# Fitting a minibinder to a DUF2059 protein

The binder covered a broad, mostly helical surface on a DUF2059 domain-containing protein from Candidatus Falkowbacteria, where hydrophobic patches lay among charged and polar side chains.

Target sequence: MAQPAAVQTIAAKIMAAVGSEHLPAEAKELIQENLEAQILRRLGLIIIEHLDEEGLKAYEQLTAGGALPTAGEMQSFLEAYLPDYEEKVKAGMGEFMKEVAEIIQKSHAKS

Starting minibinder, 88 residues in four helices: NIDFAEILEELIPDNKDKFYEYIAFGILKPVYEEFEKFYERLIELAKKLKEEGNEEAYEEIMAQIALWKKAYKKWKKEFERIYDFLFS

In silico complex, binder last:
């Protein structure tokens, strides 16, 4: 699954910060892919967990067909049901980054 | 040490269309099966690295497995709550 460029950049920065760039190519590729997936999943979760009842109904309608919502559909949805989504995303991704750092630091301590 | 402020600025670009695309990928329920396939790939690589004696790479993959497990539990819990709300 192709990931957006910004997500790829963020995952690469995490790998650089934790010292994973010297690992075998196969390991680096899988770590990169897993981090990209975790970033995207956490973004979605942050939105979903802050939706009220009307937002959840709209979310169900937006995703019922299984197709990827367009940028316009996403803009309309967020402006209507979570207009402060930027603040929520910043806070939630901050928490995510701390969780990633804790898990990786704990793993390094065992070595 | 991770610079959270710099990393977060890359996530929310001036071009909001790209940001909306990131969120669209994250909210799709059917991508859940793809998420489970990452677990299998992580496990298989960890076994290979341990058999090869590469303990450093093995430990890094084990950290990824721990991250995957934490994210999976959080997602499953939230989606079960959402399902109960929508269909109860």
């Amino acid at each position: 699954m192709a990931q957006p460029a910004a997500v790829q950049t963020i995952a690469a920065k995490i790998m650089a910060a934790v010292g994973s760039e010297h690992l075998p190519a196969e390991a680096k590729e899988l770590i990169q892919e897993n981090l990209e997936a975790q970033i995207l999943r956490r973004l979605g979760l942050i939105i979903i967990e802050h939706l009220d009842e009307e937002g959840l109904k709209a979310y169900e309608q937006l995703t019922a067909g299984g197709a990827l919502p367009t940028a316009g559909e996403m803009q309309s949805f967020l402006e209507a049901y979570l207009p402060d989504y930027e603040e929520k995303v910043k806070a939630g991704m901050g928490e995510f980054m701390k969780e990633v750092a804790e898990i990786i630091q704990k793993s390094h301590a065992k070595s | 040490n991770i610079d959270f402020a710099e990393i977060l600025e890359e996530l929310i670009p001036d071009n909001k269309d790209k940001f909306y695309e990131y969120i669209a990928f994250g909210i799709l329920k059917p991508v859940y099966e793809e998420f489970e396939k990452f677990y299998e790939r992580l496990i298989e690589l960890a076994k290979k690295l341990k058999e090869e004696g590469n303990e450093e790479a093995y430990e890094e993959i084990m950290a990824q497995i721990a991250l995957w497990k934490k994210a999976y539990k959080k997602w499953k819990k939230e989606f079960e709550r959402i399902y109960d709300f929508l269909f109860s």

All structures here were computer models, and all outcomes were predictions, not measurements. In each round, a script altered the incumbent, the best design so far. Substituted residues belong to the binder, and their contact partners to the target.

## 1. F38A and A57I

Phe38 lay against the target's Leu30, Glu33, Asn34 and Ala37, and Ala57 against Pro24. Judged against the starting design, the pair made little difference to predicted binding and was dropped. Ala38 only grazed its patch, Ile57 kept Pro24, and the pose shifted, perhaps compensating.

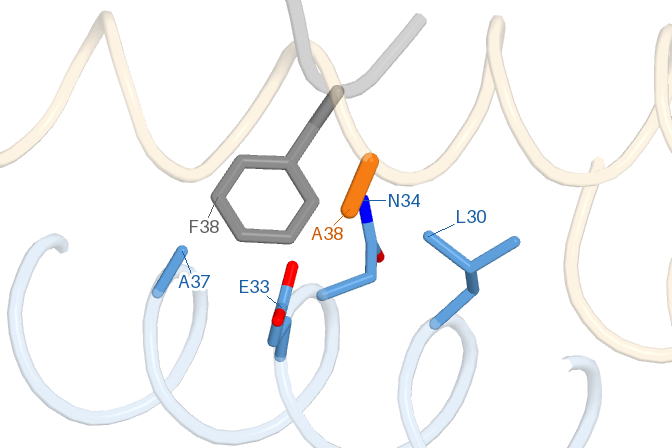
F38A beside Leu30, Glu33, Asn34 and Ala37, with the old side chain gray, the new one orange and target residues blue. Each close-up shows one of several predicted models, with close polar atoms joined by dashes; the description keeps to bonds found in a majority of the models.

## 2. E10R, I12R and E59D

Glu10 formed a salt bridge with the target's Lys13, Ile12 touched Lys90, and Glu59 had a backbone hydrogen bond with Ser107. These changes decreased predicted affinity and were discarded. Asp59 kept its bond, but Arg10 faced the positive Lys13 and Arg12 left Lys90, suggesting repulsion and lost packing.

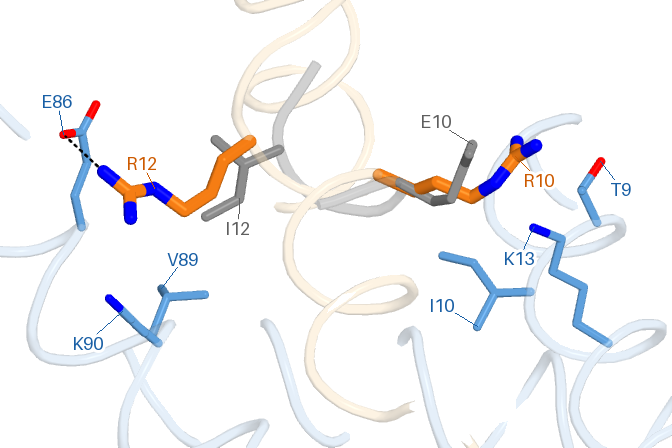
E10R and I12R with target Lys13, Glu86 and Lys90.

## 3. F4Y, K48Y and K74Y

Phe4 touched the target's Met97 and Lys98, Lys48 paired with Glu26, and Lys74 met Arg42 and Leu45. The modeled complex bound about as tightly as the incumbent, which stayed. Tyr4 kept its partners. Tyr74 removed a like-charge pairing and hydrogen-bonded to Glu49, possibly offsetting the salt bridge lost at position 48.

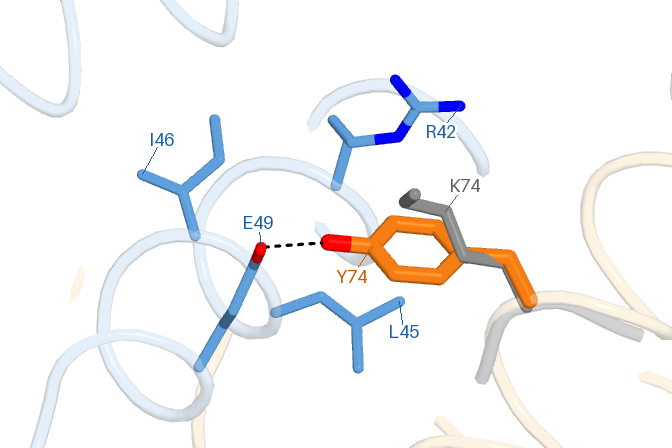
K74Y with target Arg42, Leu45 and Glu49.

## 4. E21Y, Y32H and E59Q

Glu21 had no stable partner, Tyr32 brushed the target's Arg41, and Glu59 bonded to Ser107. The variant's predicted affinity rose, and it became the incumbent. Tyr21 rested on Leu68, His32 hydrogen-bonded to Arg41 and touched Leu45, and Gln59 added Ser111. Each site gained contact, so any could have contributed.

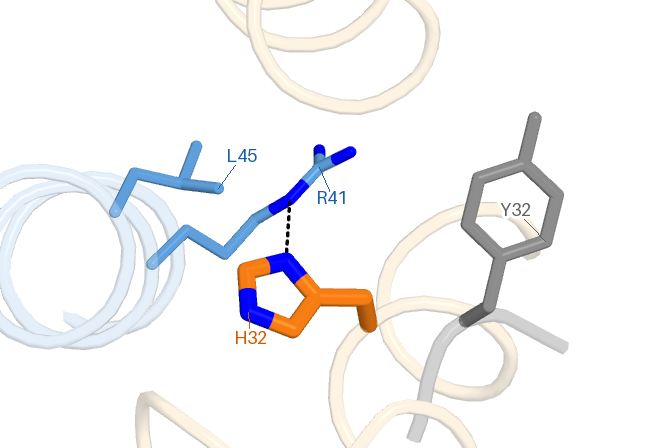
Y32H with target Arg41 and Leu45.

## 5. L11V, H32Y and Y72L

Leu11 nestled among the target's Ile10, Leu43 and Met93, while His32 bonded to Arg41 and Tyr72 skimmed it. Predicted recognition was poorer, so the incumbent stood. In a shifted pose, Leu72 reached Gln38, but Val11 and Tyr32 disengaged. Valine may have been too short for its hydrophobic patch.

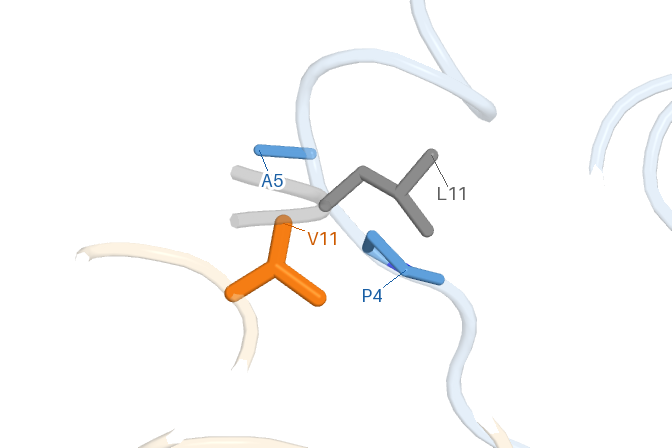
L11V with target Pro4 and Ala5, the old binder overlaid on the new pose.

## 6. G26A, L67R and F85W

Gly26 lay lightly against the target near Leu40 and Gly44; Leu67 touched Gln38, Val100 and Ile103; Phe85 covered Glu53, Leu56 and Lys57. The trio greatly weakened predicted binding and was rejected. The binder moved: Ala26 met Leu40 and Leu43, Trp85 kept only Leu56, and Arg67 left Val100 and bonded to Ser107. Charge at a largely hydrophobic site was one plausible cause.

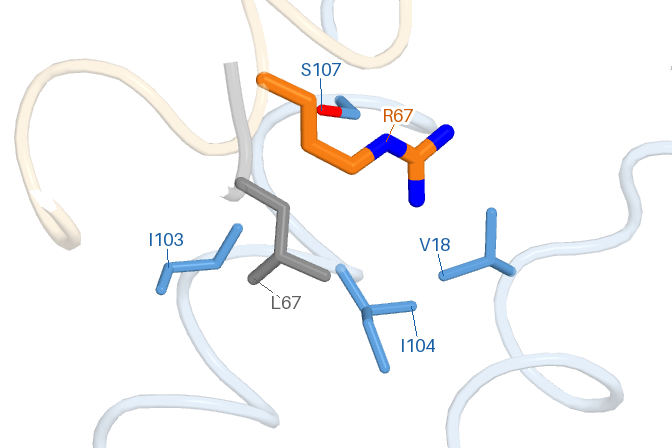
L67R with target Val18, Ile103 and Ser107, the old binder overlaid on the new pose.

## 7. F4P, I27M and F35A

Phe4 touched the target's Met97, Ile27 sat among Ile48, Tyr59, Thr63 and Met74, and Phe35 spanned Met1, Ala37, Leu40 and Arg41. Against the incumbent, predicted binding hardly changed, and nothing was kept. Pro4 and Ala35 shed packing, while Met27 added Ile47 and Phe77, perhaps balancing the loss.

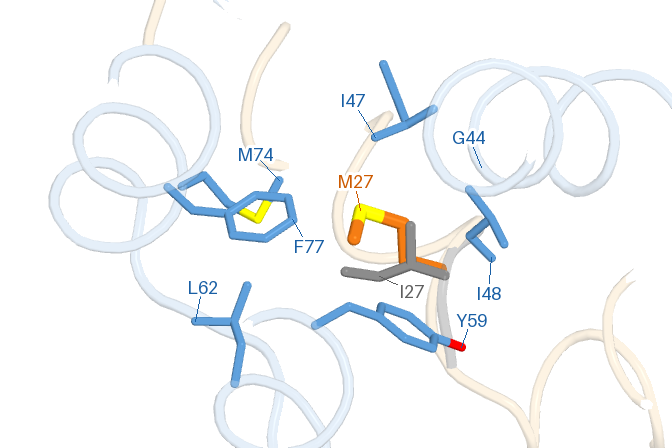
I27M with target Ile47, Ile48, Tyr59 and Phe77.

## 8. F35Y, E60D and F85I

Phe35 lay by the target's Arg41, Glu60 bonded to His108, and Phe85 covered Glu53, Leu56 and Lys57. The changes scarcely altered computed affinity and were set aside. Tyr35 hydrogen-bonded to Gln3, Asp60 bonded to His22 and His108, and Ile85 kept Glu53 and Leu56. Each apparently preserved enough of the original chemistry.

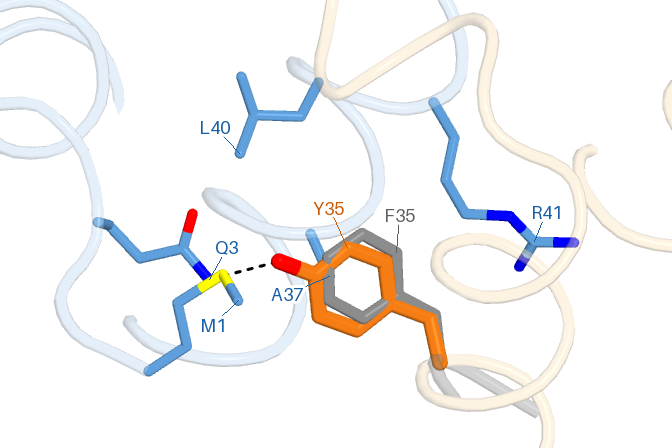
F35Y with target Gln3, Ala37 and Arg41.

## 9. F4L and F35M

The two rings rested near the target's Met97 and Arg41, respectively. The modeled complex held about as tightly as the incumbent, which remained. Leu4 touched Gly94 and Met97, and Met35 kept Ala37 and Arg41, suggesting that neither site required an aromatic ring.

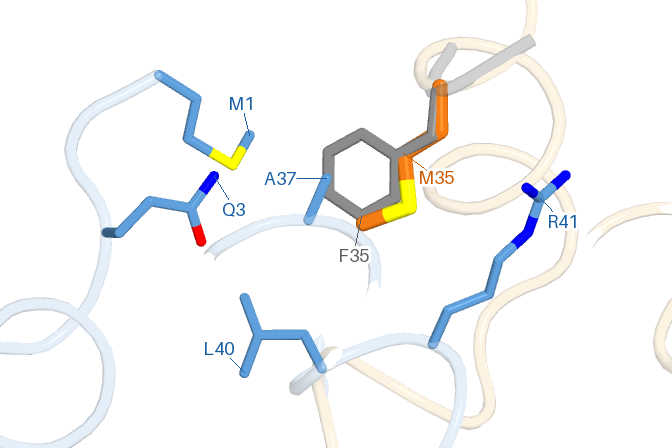
F35M with target Ala37, Leu40 and Arg41.

## 10. E10W and L42I

Glu10 paired with the target's Lys13, and Leu42 touched Leu30. Predicted affinity sank below the incumbent's, and the pair was dropped. The pose shifted, with Trp10 against Thr9 and Lys13, and Ile42 against Ala27 and Leu30. Losing the negative charge beside Lys13 may have hurt, as in round 2.

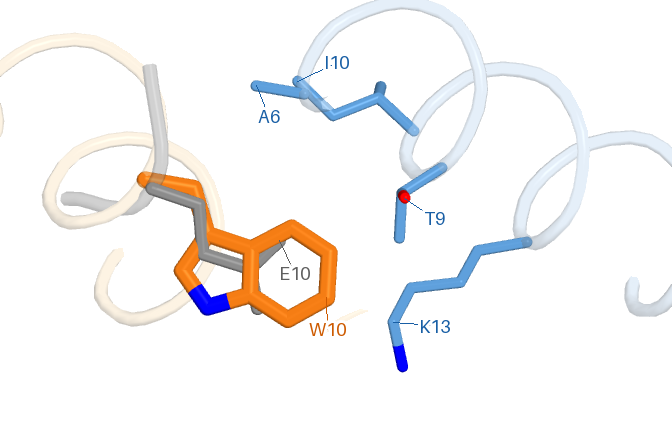
E10W with target Thr9, Ile10 and Lys13.

## 11. G26A, H32D and A66Y

Gly26 skimmed the target around Leu40, His32 bonded to Arg41, and Ala66 grazed Ile103. Predicted recognition was essentially intact, and the incumbent stayed. Asp32 lost contact, but Ala26 met Leu40 and Leu43, and Tyr66 leaned on Ile103. New packing may have made up for the missing histidine.

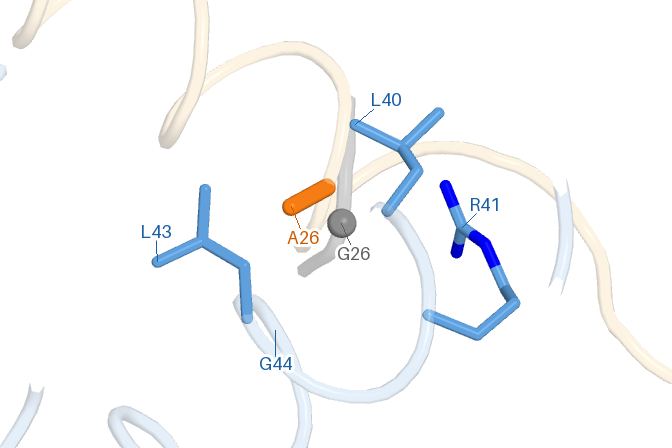
G26A with target Leu40, Leu43 and Gly44.

## 12. F4T and Y20F

Phe4 touched the target's Met97 and Lys98. Tyr20 sat among Ala71, Met74, Gln75 and Leu78 and hydrogen-bonded to Tyr85. The substitutions left predicted binding about unchanged and were not adopted. Thr4 made only faint contact, while Phe20 retained the ring's packing, so the hydroxyl looked dispensable.

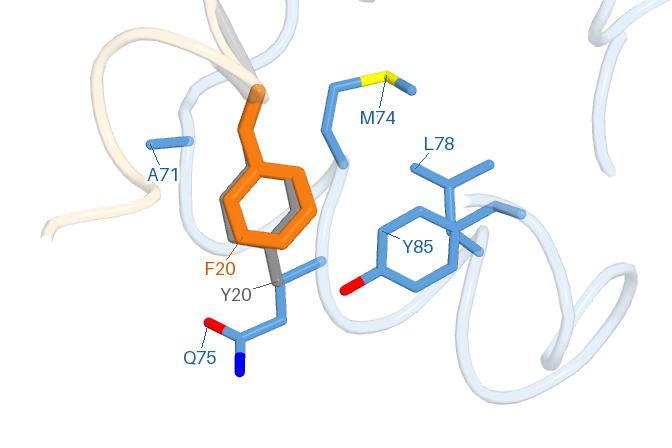
Y20F with target Met74, Leu78 and Tyr85.

## 13. F4M, L11A and Y20K

Phe4, Leu11 and Tyr20 occupied patches around the target's Met97, Met93 and Met74, respectively. Compared with the incumbent, this set sharply diminished predicted binding and was rejected. None of the new residues held a lasting contact. Since position 4 had tolerated varied replacements, lost hydrophobic packing at 11, 20 or both was the likelier cause.

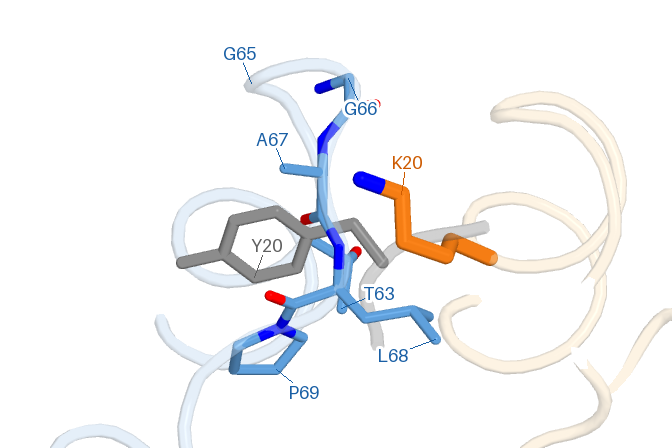
Y20K with target Thr63, Leu68 and Pro69, the old binder overlaid on the new pose.

## 14. L42F and A57S

Leu42 touched the target's Leu30, and Ala57 touched Pro24. The changes lowered computed affinity and were discarded. Phe42 added Ile31 and Asn34, and Ser57 kept Pro24, so local contacts did not explain the decline. Elsewhere, some packing against the target's Leu68 and Pro69 disappeared.

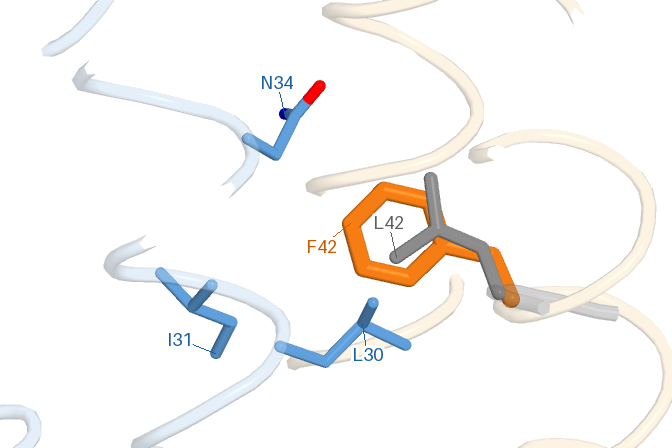
L42F with target Leu30, Ile31 and Asn34.

## 15. I27M and H32Y

Ile27 sat among the target's Ile48, Tyr59, Thr63 and Met74, while His32 engaged Arg41 and Leu45. The modeled complex bound less tightly, leaving the incumbent in place. Met27 traded Thr63 and Met74 for Ile47 and Phe77, and Tyr32 found no stable partner. Tyrosine again seemed a poor fit, though methionine may have shared the blame.

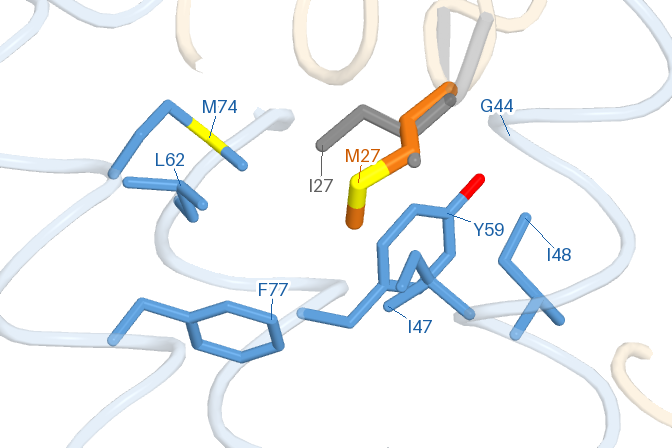
I27M with target Ile47, Tyr59, Met74 and Phe77.

## 16. I2K and L28M

Both residues lay in loops, Ile2 against the target's Ala17 and Leu28 against Thr63, Leu68 and Pro69. Predicted affinity stayed roughly level, and neither change was kept. Lys2 disengaged and Met28 exchanged Leu68 for Gly66, suggesting some latitude at these sites.

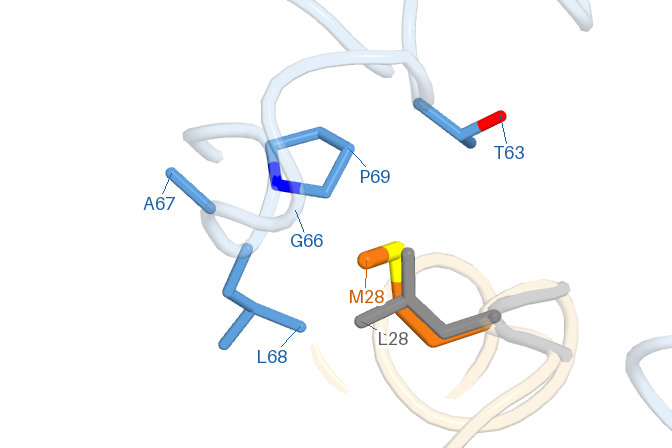
L28M with target Thr63, Gly66, Leu68 and Pro69.

## 17. A71N and W75Y

In the last helix, Ala71 touched the target's Gln38, and Trp75 brushed Arg41 and Leu45. Predicted recognition was better, making this variant the incumbent. Asn71 hydrogen-bonded to Arg42 and to both the backbone and side chain of Gln38, while Tyr75 settled on Leu45. The binder's Glu36 also gained a salt bridge with Arg41. An amide, able to donate and accept hydrogen bonds, plausibly suited this polar patch, though neither substitution was tested alone.

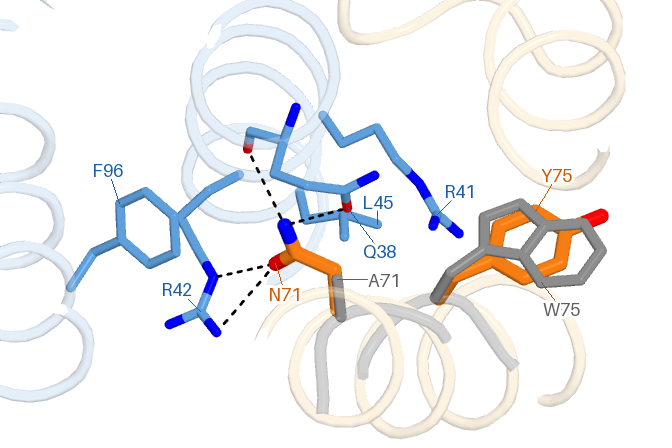
A71N and W75Y with target Gln38, Arg41, Arg42 and Leu45.

## 18. Y22I and G26E

Tyr22 rested on the target's Pro4 and bonded to Ala6's backbone, while Gly26 skimmed Leu40 and Gly44. The pair weakened predicted binding and was dropped. Ile22 touched Pro4 and Val7 without that bond, and Glu26 put a charge against hydrophobic Leu40. Either could have been costly.

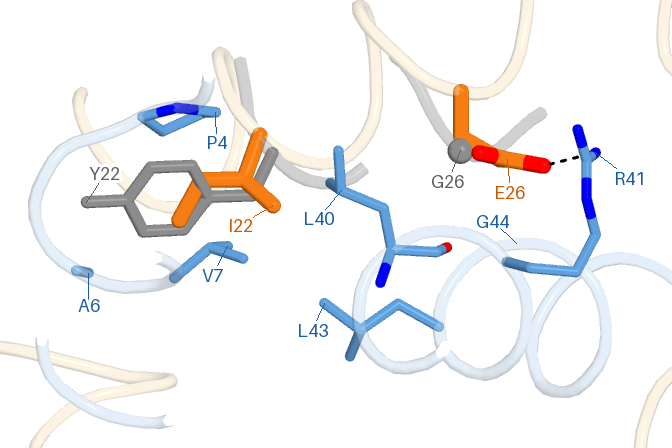
Y22I and G26E with target Pro4, Ala6, Val7 and Leu40.

## 19. Y22I, I27M and I82K

Tyr22 bonded to the target's Ala6, while Ile27 and Ile82 both touched Ile48 and Tyr59. Relative to the incumbent, the set reduced predicted binding and was rejected. Ile22 again lacked the bond, Met27 lost Thr63 and Met74, and Lys82 turned to Leu56 and Glu60. Its salt bridge with that glutamate apparently could not cover the losses.

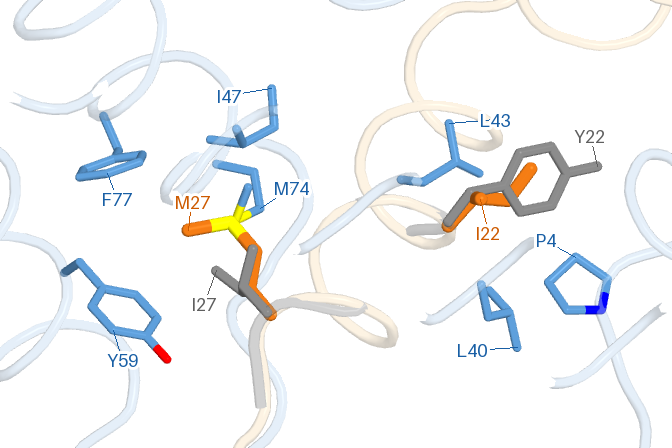
I27M and Y22I with target Pro4, Ile47, Tyr59 and Met74.

## What this target wants

The best design came from round 17 and carried E21Y, Y32H, E59Q, A71N and W75Y. It was predicted to bind far better than the start, with a confidently modeled interface.

Final sequence: NIDFAEILEELIPDNKDKFYYYIAFGILKPVHEEFEKFYERLIELAKKLKEEGNEEAYQEIMAQIALWKKNYKKYKKEFERIYDFLFS

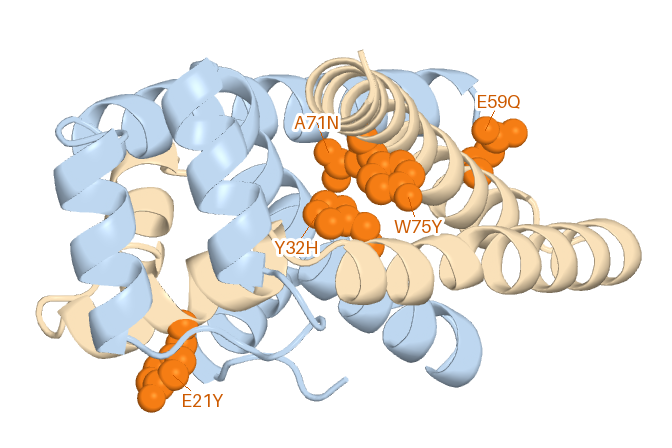
The final complex, with the target pale blue, the binder pale orange and side chains that differ from the start as orange spheres.

The predictions favored hydrophobic anchors on the binder: leucine at 11 against Ile10 and Met93, an aromatic ring at 20 by Met74 and Tyr85, isoleucine at 27 and 82 around Ile48 and Tyr59, and leucine at 67 by Val100. Tyrosines at 21 and 75 added packing on the target's leucines.

They also favored matched polar groups: glutamate at 10 facing the target's Lys13, tyrosine at 22 reaching Ala6's backbone, histidine at 32 beside Arg41, and asparagine at 71 engaging Gln38 and Arg42. Binder positions 4 and 35 were permissive.

Because substitutions always came in groups, these preferences remain inferences. The models argued against shrinking the binder's Leu11, replacing its Glu10 with arginine or tryptophan, restoring tyrosine at 32, or placing charges against the largely hydrophobic surfaces at positions 20, 26, 67 and 82.